Mutations at the interface of an antibody Fv with a Vibrio DUF4231 domain-containing protein

Target sequence: MNIDKYISDSIKHFKDKADHNKAEALWSFRIIMISSLATPLLISLNDDNFWGKVVPAILSSFVALGTTWLQKRQPQQLWKLYRSSQRKIEIEETSYRFEVDDYENVSDKEKLLVKRINQIKFDAHNSWESLVPAPTKDKSKS

Starting Fv: VH: QVQLQETGGGLVQPGASMKLSCKASGFTLTYSYLYWVRQRPGQGLEWVAWINVDYDRTDYNDKVKGRATITRDTSSNTAYLQMSSLTSEDTAVYYCARDDYPSTYWGQGTTVTVSS VL: DIVLTQTPLTLPVSPGQRATISCRASQSLKSYRRNYLQWYQQKPGQPPKLLVYWASRLHSGVPARFSGSGSGTDFTLTIHPVEPEDFATYFCQQNKSDSLTFGGGTKLEIK

Backbone model:
Amino acid sequence: MNIDKYISDSIKHFKDKADHNKAEALWSFRIIMISSLATPLLISLNDDNFWGKVVPAILSSFVALGTTWLQKRQPQQLWKLYRSSQRKIEIEETSYRFEVDDYENVSDKEKLLVKRINQIKFDAHNSWESLVPAPTKDKSKS
Amino acid sequence: QVQLQETGGGLVQPGASMKLSCKASGFTLTYSYLYWVRQRPGQGLEWVAWINVDYDRTDYNDKVKGRATITRDTSSNTAYLQMSSLTSEDTAVYYCARDDYPSTYWGQGTTVTVSS
Amino acid sequence: DIVLTQTPLTLPVSPGQRATISCRASQSLKSYRRNYLQWYQQKPGQPPKLLVYWASRLHSGVPARFSGSGSGTDFTLTIHPVEPEDFATYFCQQNKSDSLTFGGGTKLEIK
Repeated sequence: MNIDKYISDSIKHFKDKADHNKAEALWSFRIIMISSLATPLLISLNDDNFWGKVVPAILSSFVALGTTWLQKRQPQQLWKLYRSSQRKIEIEETSYRFEVDDYENVSDKEKLLVKRINQIKFDAHNSWESLVPAPTKDKSKS
Repeated sequence: QVQLQETGGGLVQPGASMKLSCKASGFTLTYSYLYWVRQRPGQGLEWVAWINVDYDRTDYNDKVKGRATITRDTSSNTAYLQMSSLTSEDTAVYYCARDDYPSTYWGQGTTVTVSS
Repeated sequence: DIVLTQTPLTLPVSPGQRATISCRASQSLKSYRRNYLQWYQQKPGQPPKLLVYWASRLHSGVPARFSGSGSGTDFTLTIHPVEPEDFATYFCQQNKSDSLTFGGGTKLEIK
């Protein structure tokens, strides 16, 4: 195993997942906010059925769906989870490279590092399962 | 007991596709790297592809890039190598290998023969 | 790609003697303080068996008569004393880069 690559791949994995969920959370918030502001303006400024009734109804439906989507998928919580996992691995790398903390006087510090990174990955997966519904797993039981 | 078992080898025609399987037993295909390595008759070893099975990050030998896909299925504990546009140069024994420090595991290999 | 050049291609030795196999890389295999070079043994009809990893560490269960040395671009596998079961083909392999490469192999033959 290339230990240096394993560290960087593990950090990049969580960084990419954190960045993705951050972007989803921020863009969803922006779209919901803009749609929520536009709806009453279109109603107030137009008597036309299309611009004064149909378009506001569509925008309101997207706000409701987007808000429900954010509550169900929880990208803000996933962003926090993955960023925290990334930082834990970065701290483990620093302790490993400078041979401090639990890496002091260890005969096989690479074995300890791999074990610790794998535990961080396992803990992140368990936390992910508690945040995200798993409807596809229930289909195999029917 | 940890084992890797390759399947899916056999005789294929030039230009066809193949899909090789690597089933793991005695351990889970997570938190590790998996490699496909091939050996042409009477020749040395050549890396084909690897996957980080945790997050599907992959890379391929230039000779197979564009026509090879490495994947995994954690529920069946199996990794796959799919190749298209096969030529006689793809005739080899294909091994899967797992590199999970401190341990390294190799399968017994599966033979792929591309008849001209 | 990092090219690994093994010498010799064929190495005739008698049991009990020392065998020395060389591997030269086209680029340094060193990352931080570690050399990412492995040595494999392969017998006909069998998969490769890991002997040495990170240039000098013996894999679990490998006899102490095997040793690896070298750094950067020049690496050596030494077998002393050669036993009858050691006649096989030996490959060096690097994983410093994402594109893994193997040496051409050295066949250890009975003299």

The site combines the target's N-terminal stretch, Met1 to Asp16, with Tyr96, Arg97 and residues from Asp108 to His125. It is mostly helical and rich in charge. Antibody residues carry H: (heavy) or L: (light) and are numbered sequentially along each chain; target residues have no prefix. All structures and binding outcomes are computer predictions, not measurements. Each variant is compared with the template, the best design so far.

The first variant is H:Tyr33Lys + L:Tyr36Val. H:Tyr33 rests on Tyr6 and hydrogen-bonds to Asp9, while L:Tyr36 hydrogen-bonds to Asn2, Asp4 and the backbone of Ile3 and Asp4. The variant is expected to bind far less tightly, and no reliable pose emerges. Valine probably cannot reach the tyrosine's partners, though either mutation could be responsible.

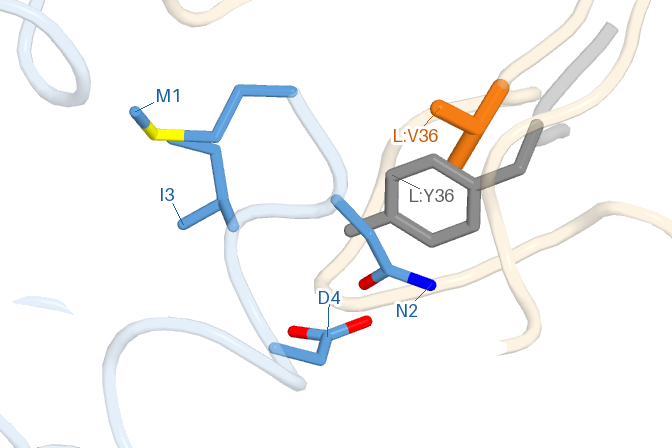
L:Tyr36Val overlaid on the template pose near Met1 to Asp4, with the old side chain gray, the new one orange and target residues blue. Each close-up shows one of several predicted models, with close polar atoms joined by dashes; the text follows the consensus of the predictions, so the two can differ.

In H:Asn52Thr + H:Tyr101Ile, the asparagine only grazes Asp9, whereas the tyrosine lies against Met1, Asp108, Glu110, Lys111 and Val114 and hydrogen-bonds to Asp108. Predicted binding deteriorates. H:Thr52 still grazes Asp9, but H:Ile101 reaches only Met1 and Ile3, suggesting that a long side chain is needed to span this surface.

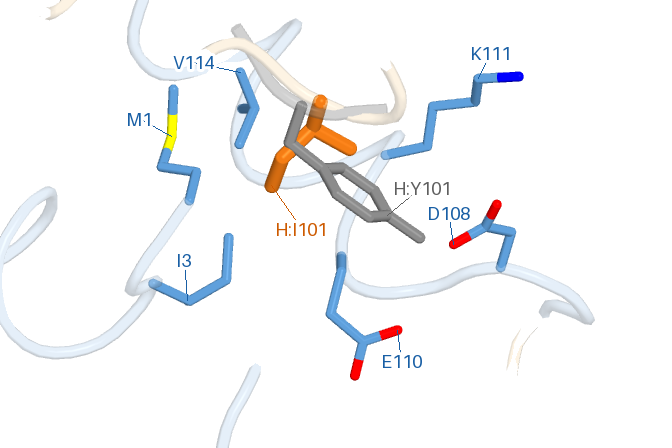
H:Tyr101Ile with Met1, Ile3, Asp108, Glu110, Lys111 and Val114.

L:Tyr32Lys + L:Arg57Thr replaces a ring lying on Asp4 and Arg97 and an arginine salt-bridged to Asp108 and Glu110. The prediction is weaker binding. L:Lys32 keeps the same neighbors but brings positive charge close to Arg97, and L:Thr57 loses touch with the target. Repulsion and lost salt bridges plausibly both contribute.

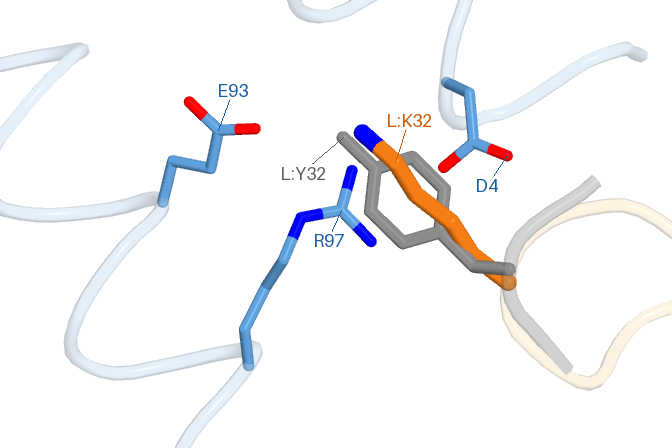
L:Tyr32Lys with Asp4, Glu93 and Arg97.

Next is H:Val53Ile + L:Arg34Lys + L:Trp54Leu + L:Asn95Asp. H:Val53 makes no steady contact, L:Arg34 bonds to Tyr96 and Glu110, L:Trp54 touches Met1, Ile3 and Glu110, and L:Asn95 hydrogen-bonds to Asn2 through its backbone. Binding is presumably enhanced, and this variant becomes the template. L:Lys34 moves its salt bridge from Glu110 to Asp4 and keeps the Tyr96 bond, despite nearby Arg97. L:Asp95 adds hydrogen bonds to the backbone of Met1 and Asn2, while H:Ile53 and L:Leu54 make no steady contact. A firmer hold on the N-terminus may outweigh the lost tryptophan contacts.

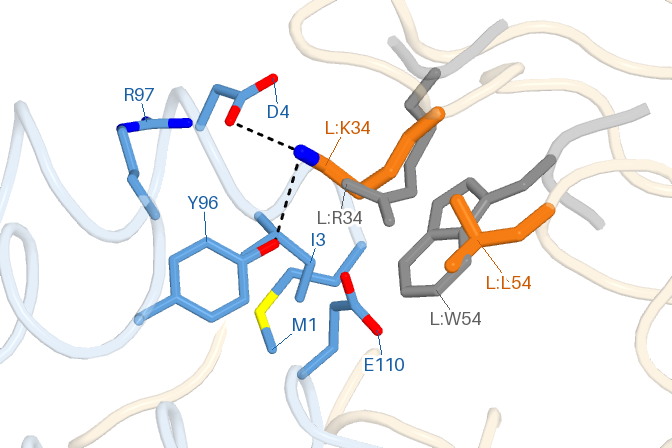
L:Arg34Lys and L:Trp54Leu with Met1, Ile3, Asp4, Tyr96, Arg97 and Glu110.

H:Tyr31Lys + H:Asp99Lys alters a ring resting on Asn118 and Lys121 and an aspartate hydrogen-bonded to the Met1 backbone. The binder is expected to bind much less tightly. No dependable pose results, but repulsion from Lys121 and the N-terminal amine is a possible cause.

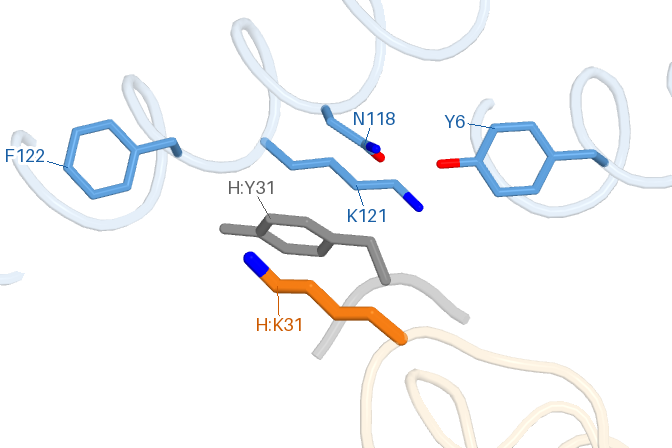
H:Tyr31Lys with Tyr6, Asn118, Lys121 and Phe122.

In H:Tyr55Phe + L:Tyr36Met + L:Arg57Thr + L:Asp98Phe, the original residues respectively lie on Asp9 and His13, bond to Asn2 through Asp4, pair with Asp108 and Glu110, and pair with Lys5. Predicted binding deteriorates sharply, without a credible pose. The combined loss of light-chain hydrogen bonds and salt bridges is the likely cause.

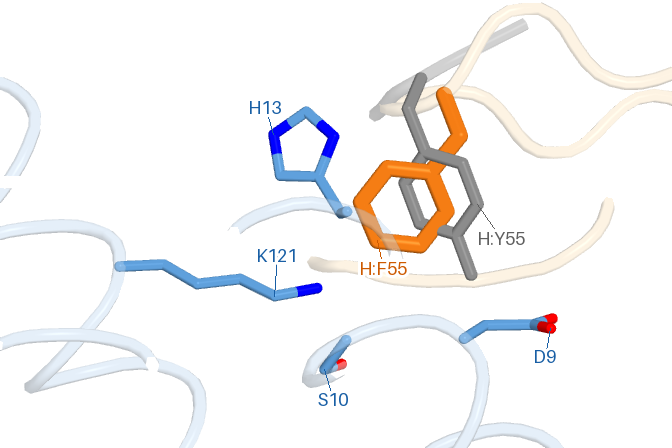
H:Tyr55Phe overlaid on the template pose near Asp9, Ser10, His13 and Lys121.

H:Asn52Ser + L:Tyr36Phe shortens the residue grazing Asp9 and removes the hydroxyl from the tyrosine bonded to Asn2 through Asp4. This is predicted to weaken binding. H:Ser52 still grazes Asp9, and L:Phe36 packs against the same segment without hydrogen bonds. The hydroxyl therefore appears to matter, and new bonds from H:Tyr55 to Ser10 and Lys121 do not compensate.

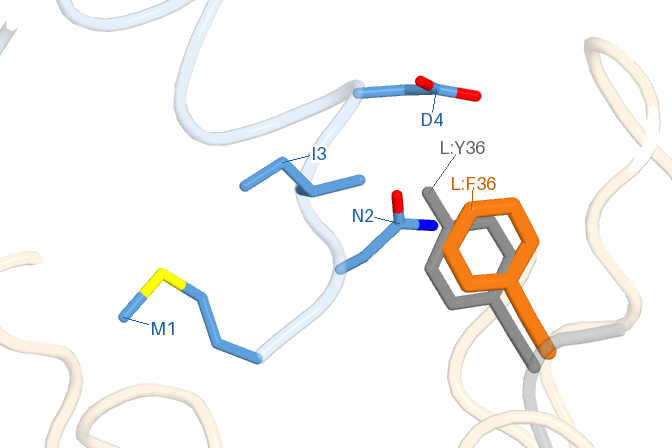
L:Tyr36Phe with Met1, Asn2, Ile3 and Asp4.

H:Tyr31Ile + H:Tyr101Lys exchanges the ring on Asn118 and Lys121 and the ring extending from Met1 to Val114. Binding is presumably much reduced, and the complex cannot be modelled reliably. Neither replacement offers a flat aromatic face, and lysine may also be repelled by Lys111.

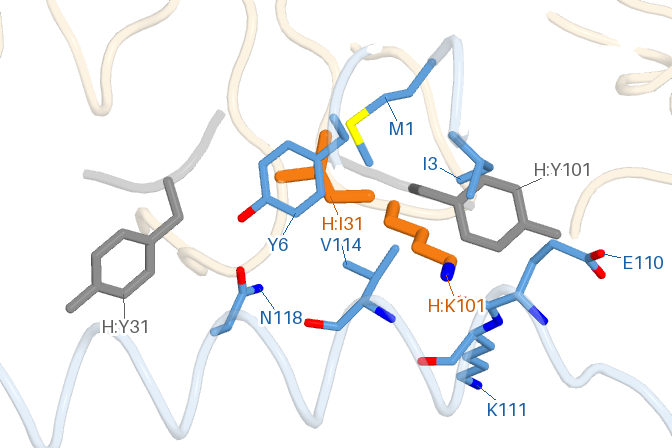
H:Tyr101Lys and H:Tyr31Ile overlaid on the template pose near Met1, Glu110, Lys111, Val114 and Asn118.

H:Tyr33Gly + H:Asp54Trp + H:Arg57His + L:Lys96Tyr follows. In the template, H:Tyr33 touches Met1, Lys5, Tyr6 and Asp9; H:Asp54 and H:Arg57 form salt bridges with Lys121 and Asp9, respectively; and the L:Lys96 backbone bonds to Asn2. Far looser binding is expected, with no trustworthy pose. Losing the ring and the salt bridges together may be too much, and tryptophan could crowd the site.

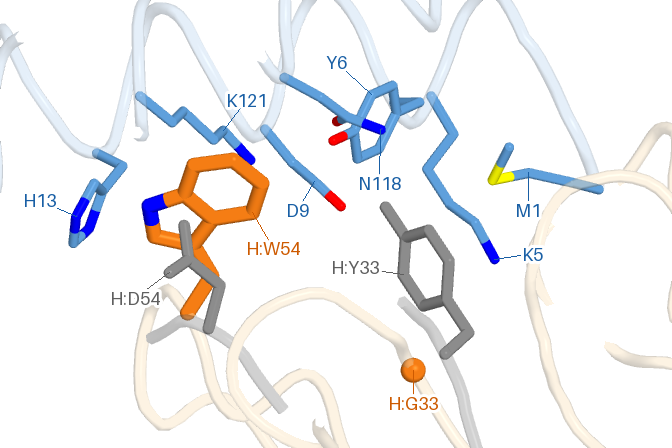
H:Asp54Trp and H:Tyr33Gly overlaid on the template pose near Lys5, Tyr6, Asp9, His13 and Lys121.

H:Tyr31Lys + H:Trp50Leu + H:Arg57Tyr + L:Tyr36Asp changes the ring on Asn118 and Lys121, a tryptophan skimming Lys5, the arginine paired with Asp9 and the tyrosine bonded to Asn2 through Asp4. Computed binding deteriorates greatly, and the pose is unresolved. On the template geometry, H:Lys31 and L:Asp36 would probably face like charges at Lys121 and Asp4.

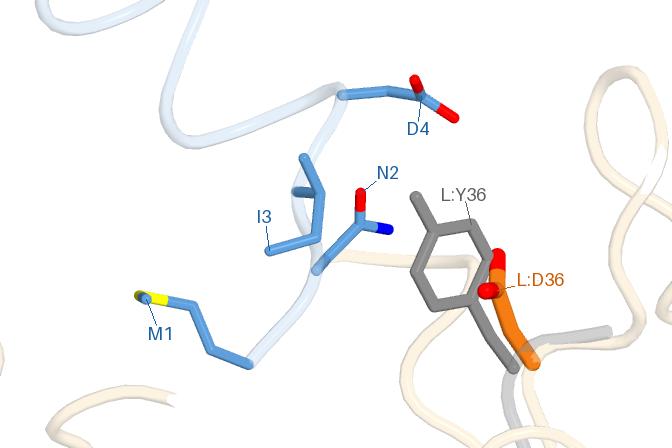
L:Tyr36Asp overlaid on the template pose near Met1 to Asp4.

In H:Tyr33Leu + H:Tyr55Ile + H:Arg57Glu + L:Ser31Ala, all the heavy-chain residues contact Asp9, with H:Tyr33 also on Tyr6 and H:Tyr55 on His13, and the serine hydrogen-bonds to Asp4. Predicted binding is essentially unchanged, and the template is retained. H:Leu33 loses steady contact, H:Glu57 only brushes Lys12, and L:Ala31 only brushes Asp4, while H:Ile55 packs against Asp9, Lys12 and His13. Removing arginine from beside Lys5 may offset some losses, but the contacts do not fully explain this tolerance.

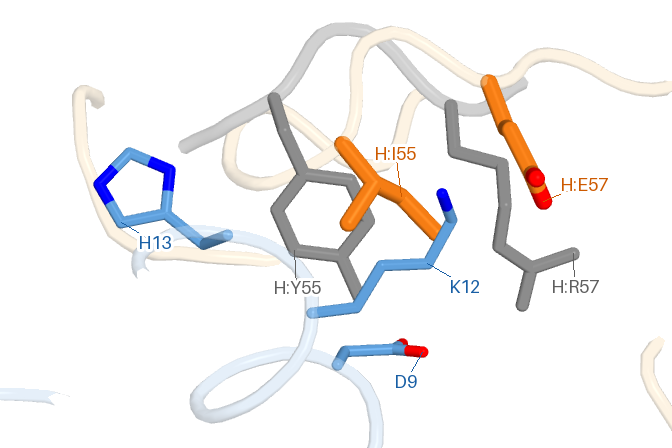
H:Tyr55Ile and H:Arg57Glu near Asp9, Lys12 and His13, with the template overlaid on the variant's pose.

H:Tyr31Arg + H:Tyr55Trp + L:Tyr36Phe + L:Arg57Tyr affects contacts with, respectively, Asn118 and Lys121, Asp9 and His13, Asn2 through Asp4, and Asp108 and Glu110. Binding is presumably greatly reduced, and no convincing pose forms. Positive charge near Lys121 may compound the loss of light-chain polar bonds.

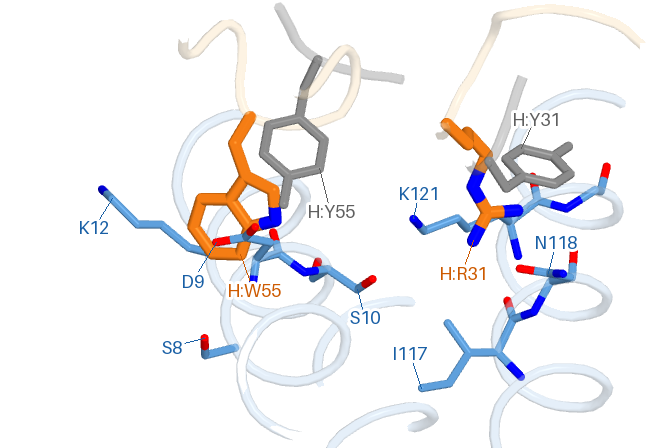
H:Tyr55Trp and H:Tyr31Arg overlaid on the template pose near Asp9, Lys12, Asn118, Lys121 and Phe122.

H:Tyr101Phe + L:Lys34Val + L:Tyr36Phe + L:Asp95Met replaces the tyrosine bonded to Asp108 and light-chain residues bonded to Met1 through Asp4 and to Tyr96. The binder is expected to bind far less tightly. Although no reliable pose is available, every replacement lacks the original polar group, which suggests that hydrophobic packing alone is insufficient here.

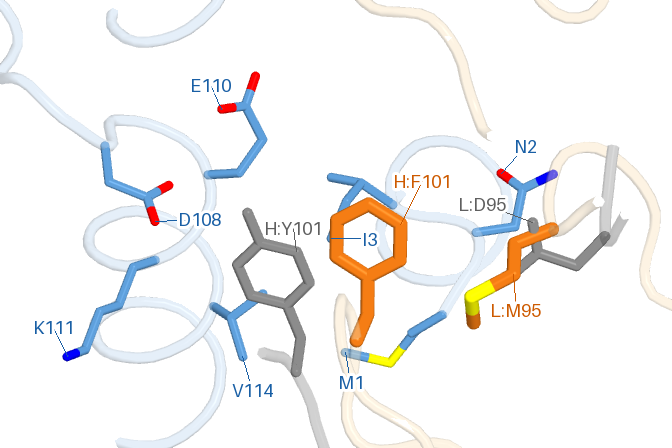
H:Tyr101Phe and L:Asp95Met overlaid on the template pose near Met1, Asn2, Asp108, Glu110 and Val114.

In H:Leu29Tyr + H:Asp99Ser, the leucine has no steady target contact and the aspartate hydrogen-bonds to the Met1 backbone. Predicted binding improves, and this variant becomes the template. H:Tyr29 reaches Phe122, while H:Ser99 stays against Met1 without the hydrogen bond. The added aromatic contact is a plausible source of the gain, although the mutations are not tested separately.

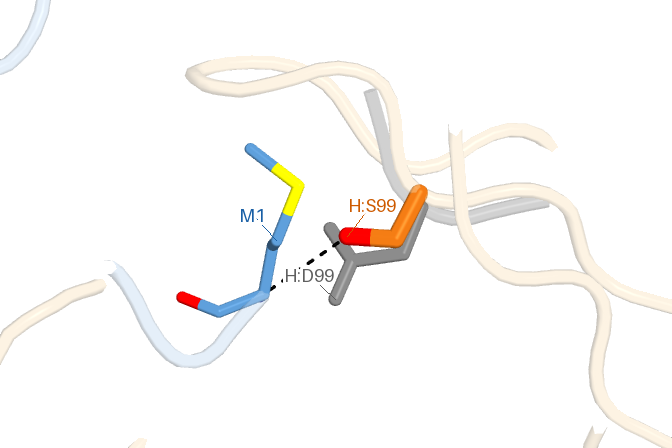
H:Asp99Ser with Met1.

H:Tyr31Asp + L:Tyr36Phe alters the ring on Asn118 and Lys121 and the tyrosine bonded to Asn2 through Asp4. The prediction is that binding weakens. H:Asp31 touches Met1 and Tyr6 instead of pairing with Lys121, L:Phe36 makes no hydrogen bonds, and H:Tyr101 loses its bond to Asp108. Opposite charge apparently does not substitute for the ring, though L:Phe36 may account for the decline.

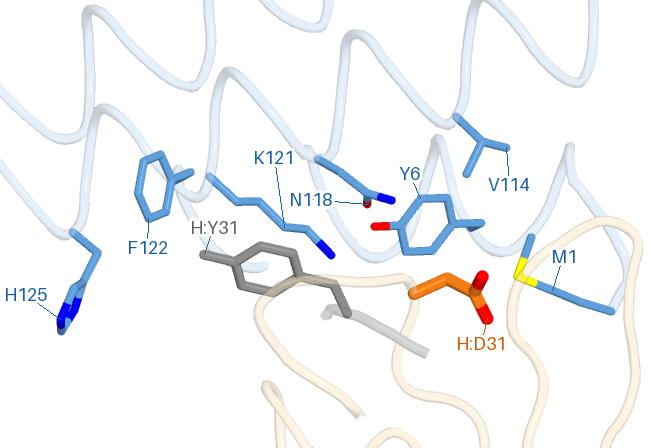
H:Tyr31Asp with Met1, Tyr6, Asn118, Lys121 and Phe122.

H:Tyr101Ser + L:Tyr36Phe changes the tyrosine spanning Met1 to Val114 and Asp108 along with the one bonded to Asn2 through Asp4. Binding is presumably much reduced, with no credible pose. Serine keeps a hydroxyl but is probably too short to reach Asp108 or cover the surrounding surface.

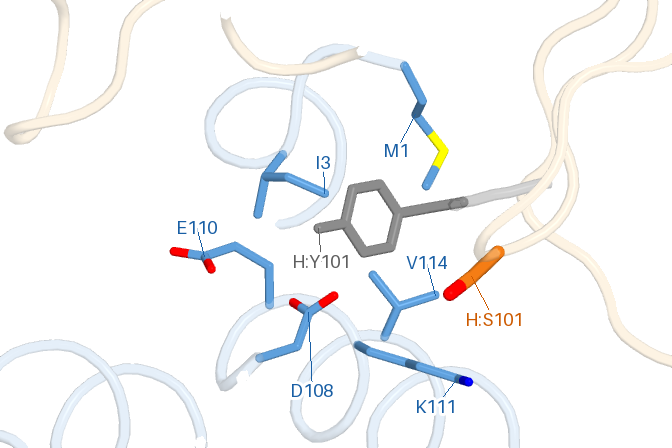
H:Tyr101Ser overlaid on the template pose near Met1, Asp108, Glu110, Lys111 and Val114.

The best design carries H:Leu29Tyr + H:Val53Ile + H:Asp99Ser + L:Arg34Lys + L:Trp54Leu + L:Asn95Asp. It is predicted to bind much better than the starting Fv, with moderate confidence in the modelled interface.

Final Fv: VH: QVQLQETGGGLVQPGASMKLSCKASGFTYTYSYLYWVRQRPGQGLEWVAWINIDYDRTDYNDKVKGRATITRDTSSNTAYLQMSSLTSEDTAVYYCARSDYPSTYWGQGTTVTVSS VL: DIVLTQTPLTLPVSPGQRATISCRASQSLKSYRKNYLQWYQQKPGQPPKLLVYLASRLHSGVPARFSGSGSGTDFTLTIHPVEPEDFATYFCQQDKSDSLTFGGGTKLEIK

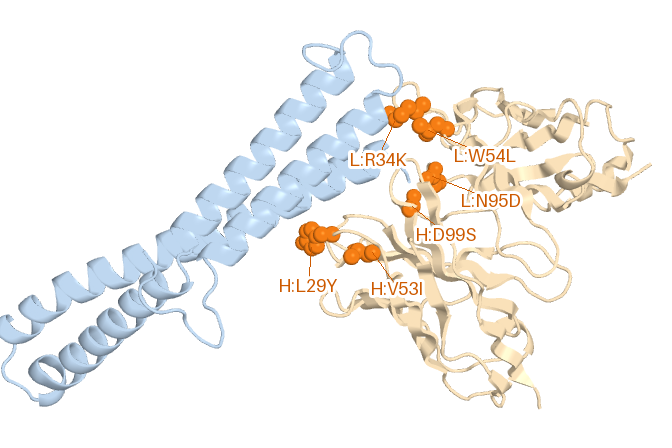
The final complex, with the target pale blue, the binder pale orange and side chains that differ from the start as orange spheres.

The predictions favor a polar grip on the target's N-terminus, with tyrosine at L:36, aspartate at L:95 and lysine at L:34, flanked by aromatic packing. They favor tyrosine at H:101 across Met1, Asp108 and Val114, at H:31 against Asn118 and Lys121, and at H:29 against Phe122. Every variant that replaces L:Tyr36, H:Tyr101 or H:Tyr31 fares worse, although none changes one of them alone. The best design also keeps complementary charges: L:Arg57 for Asp108 and Glu110, H:Asp54 for Lys121 and L:Asp98 for Lys5. Positions H:33, H:55 and H:57, around Asp9, appear more adaptable, and neither L:Trp54 nor H:Asp99 seems essential. The changes to avoid are positive charge at H:31 or L:32, shorter side chains at H:101, and nonpolar replacements for the groups that bond to Met1 through Asp4 from L:34, L:36 and L:95.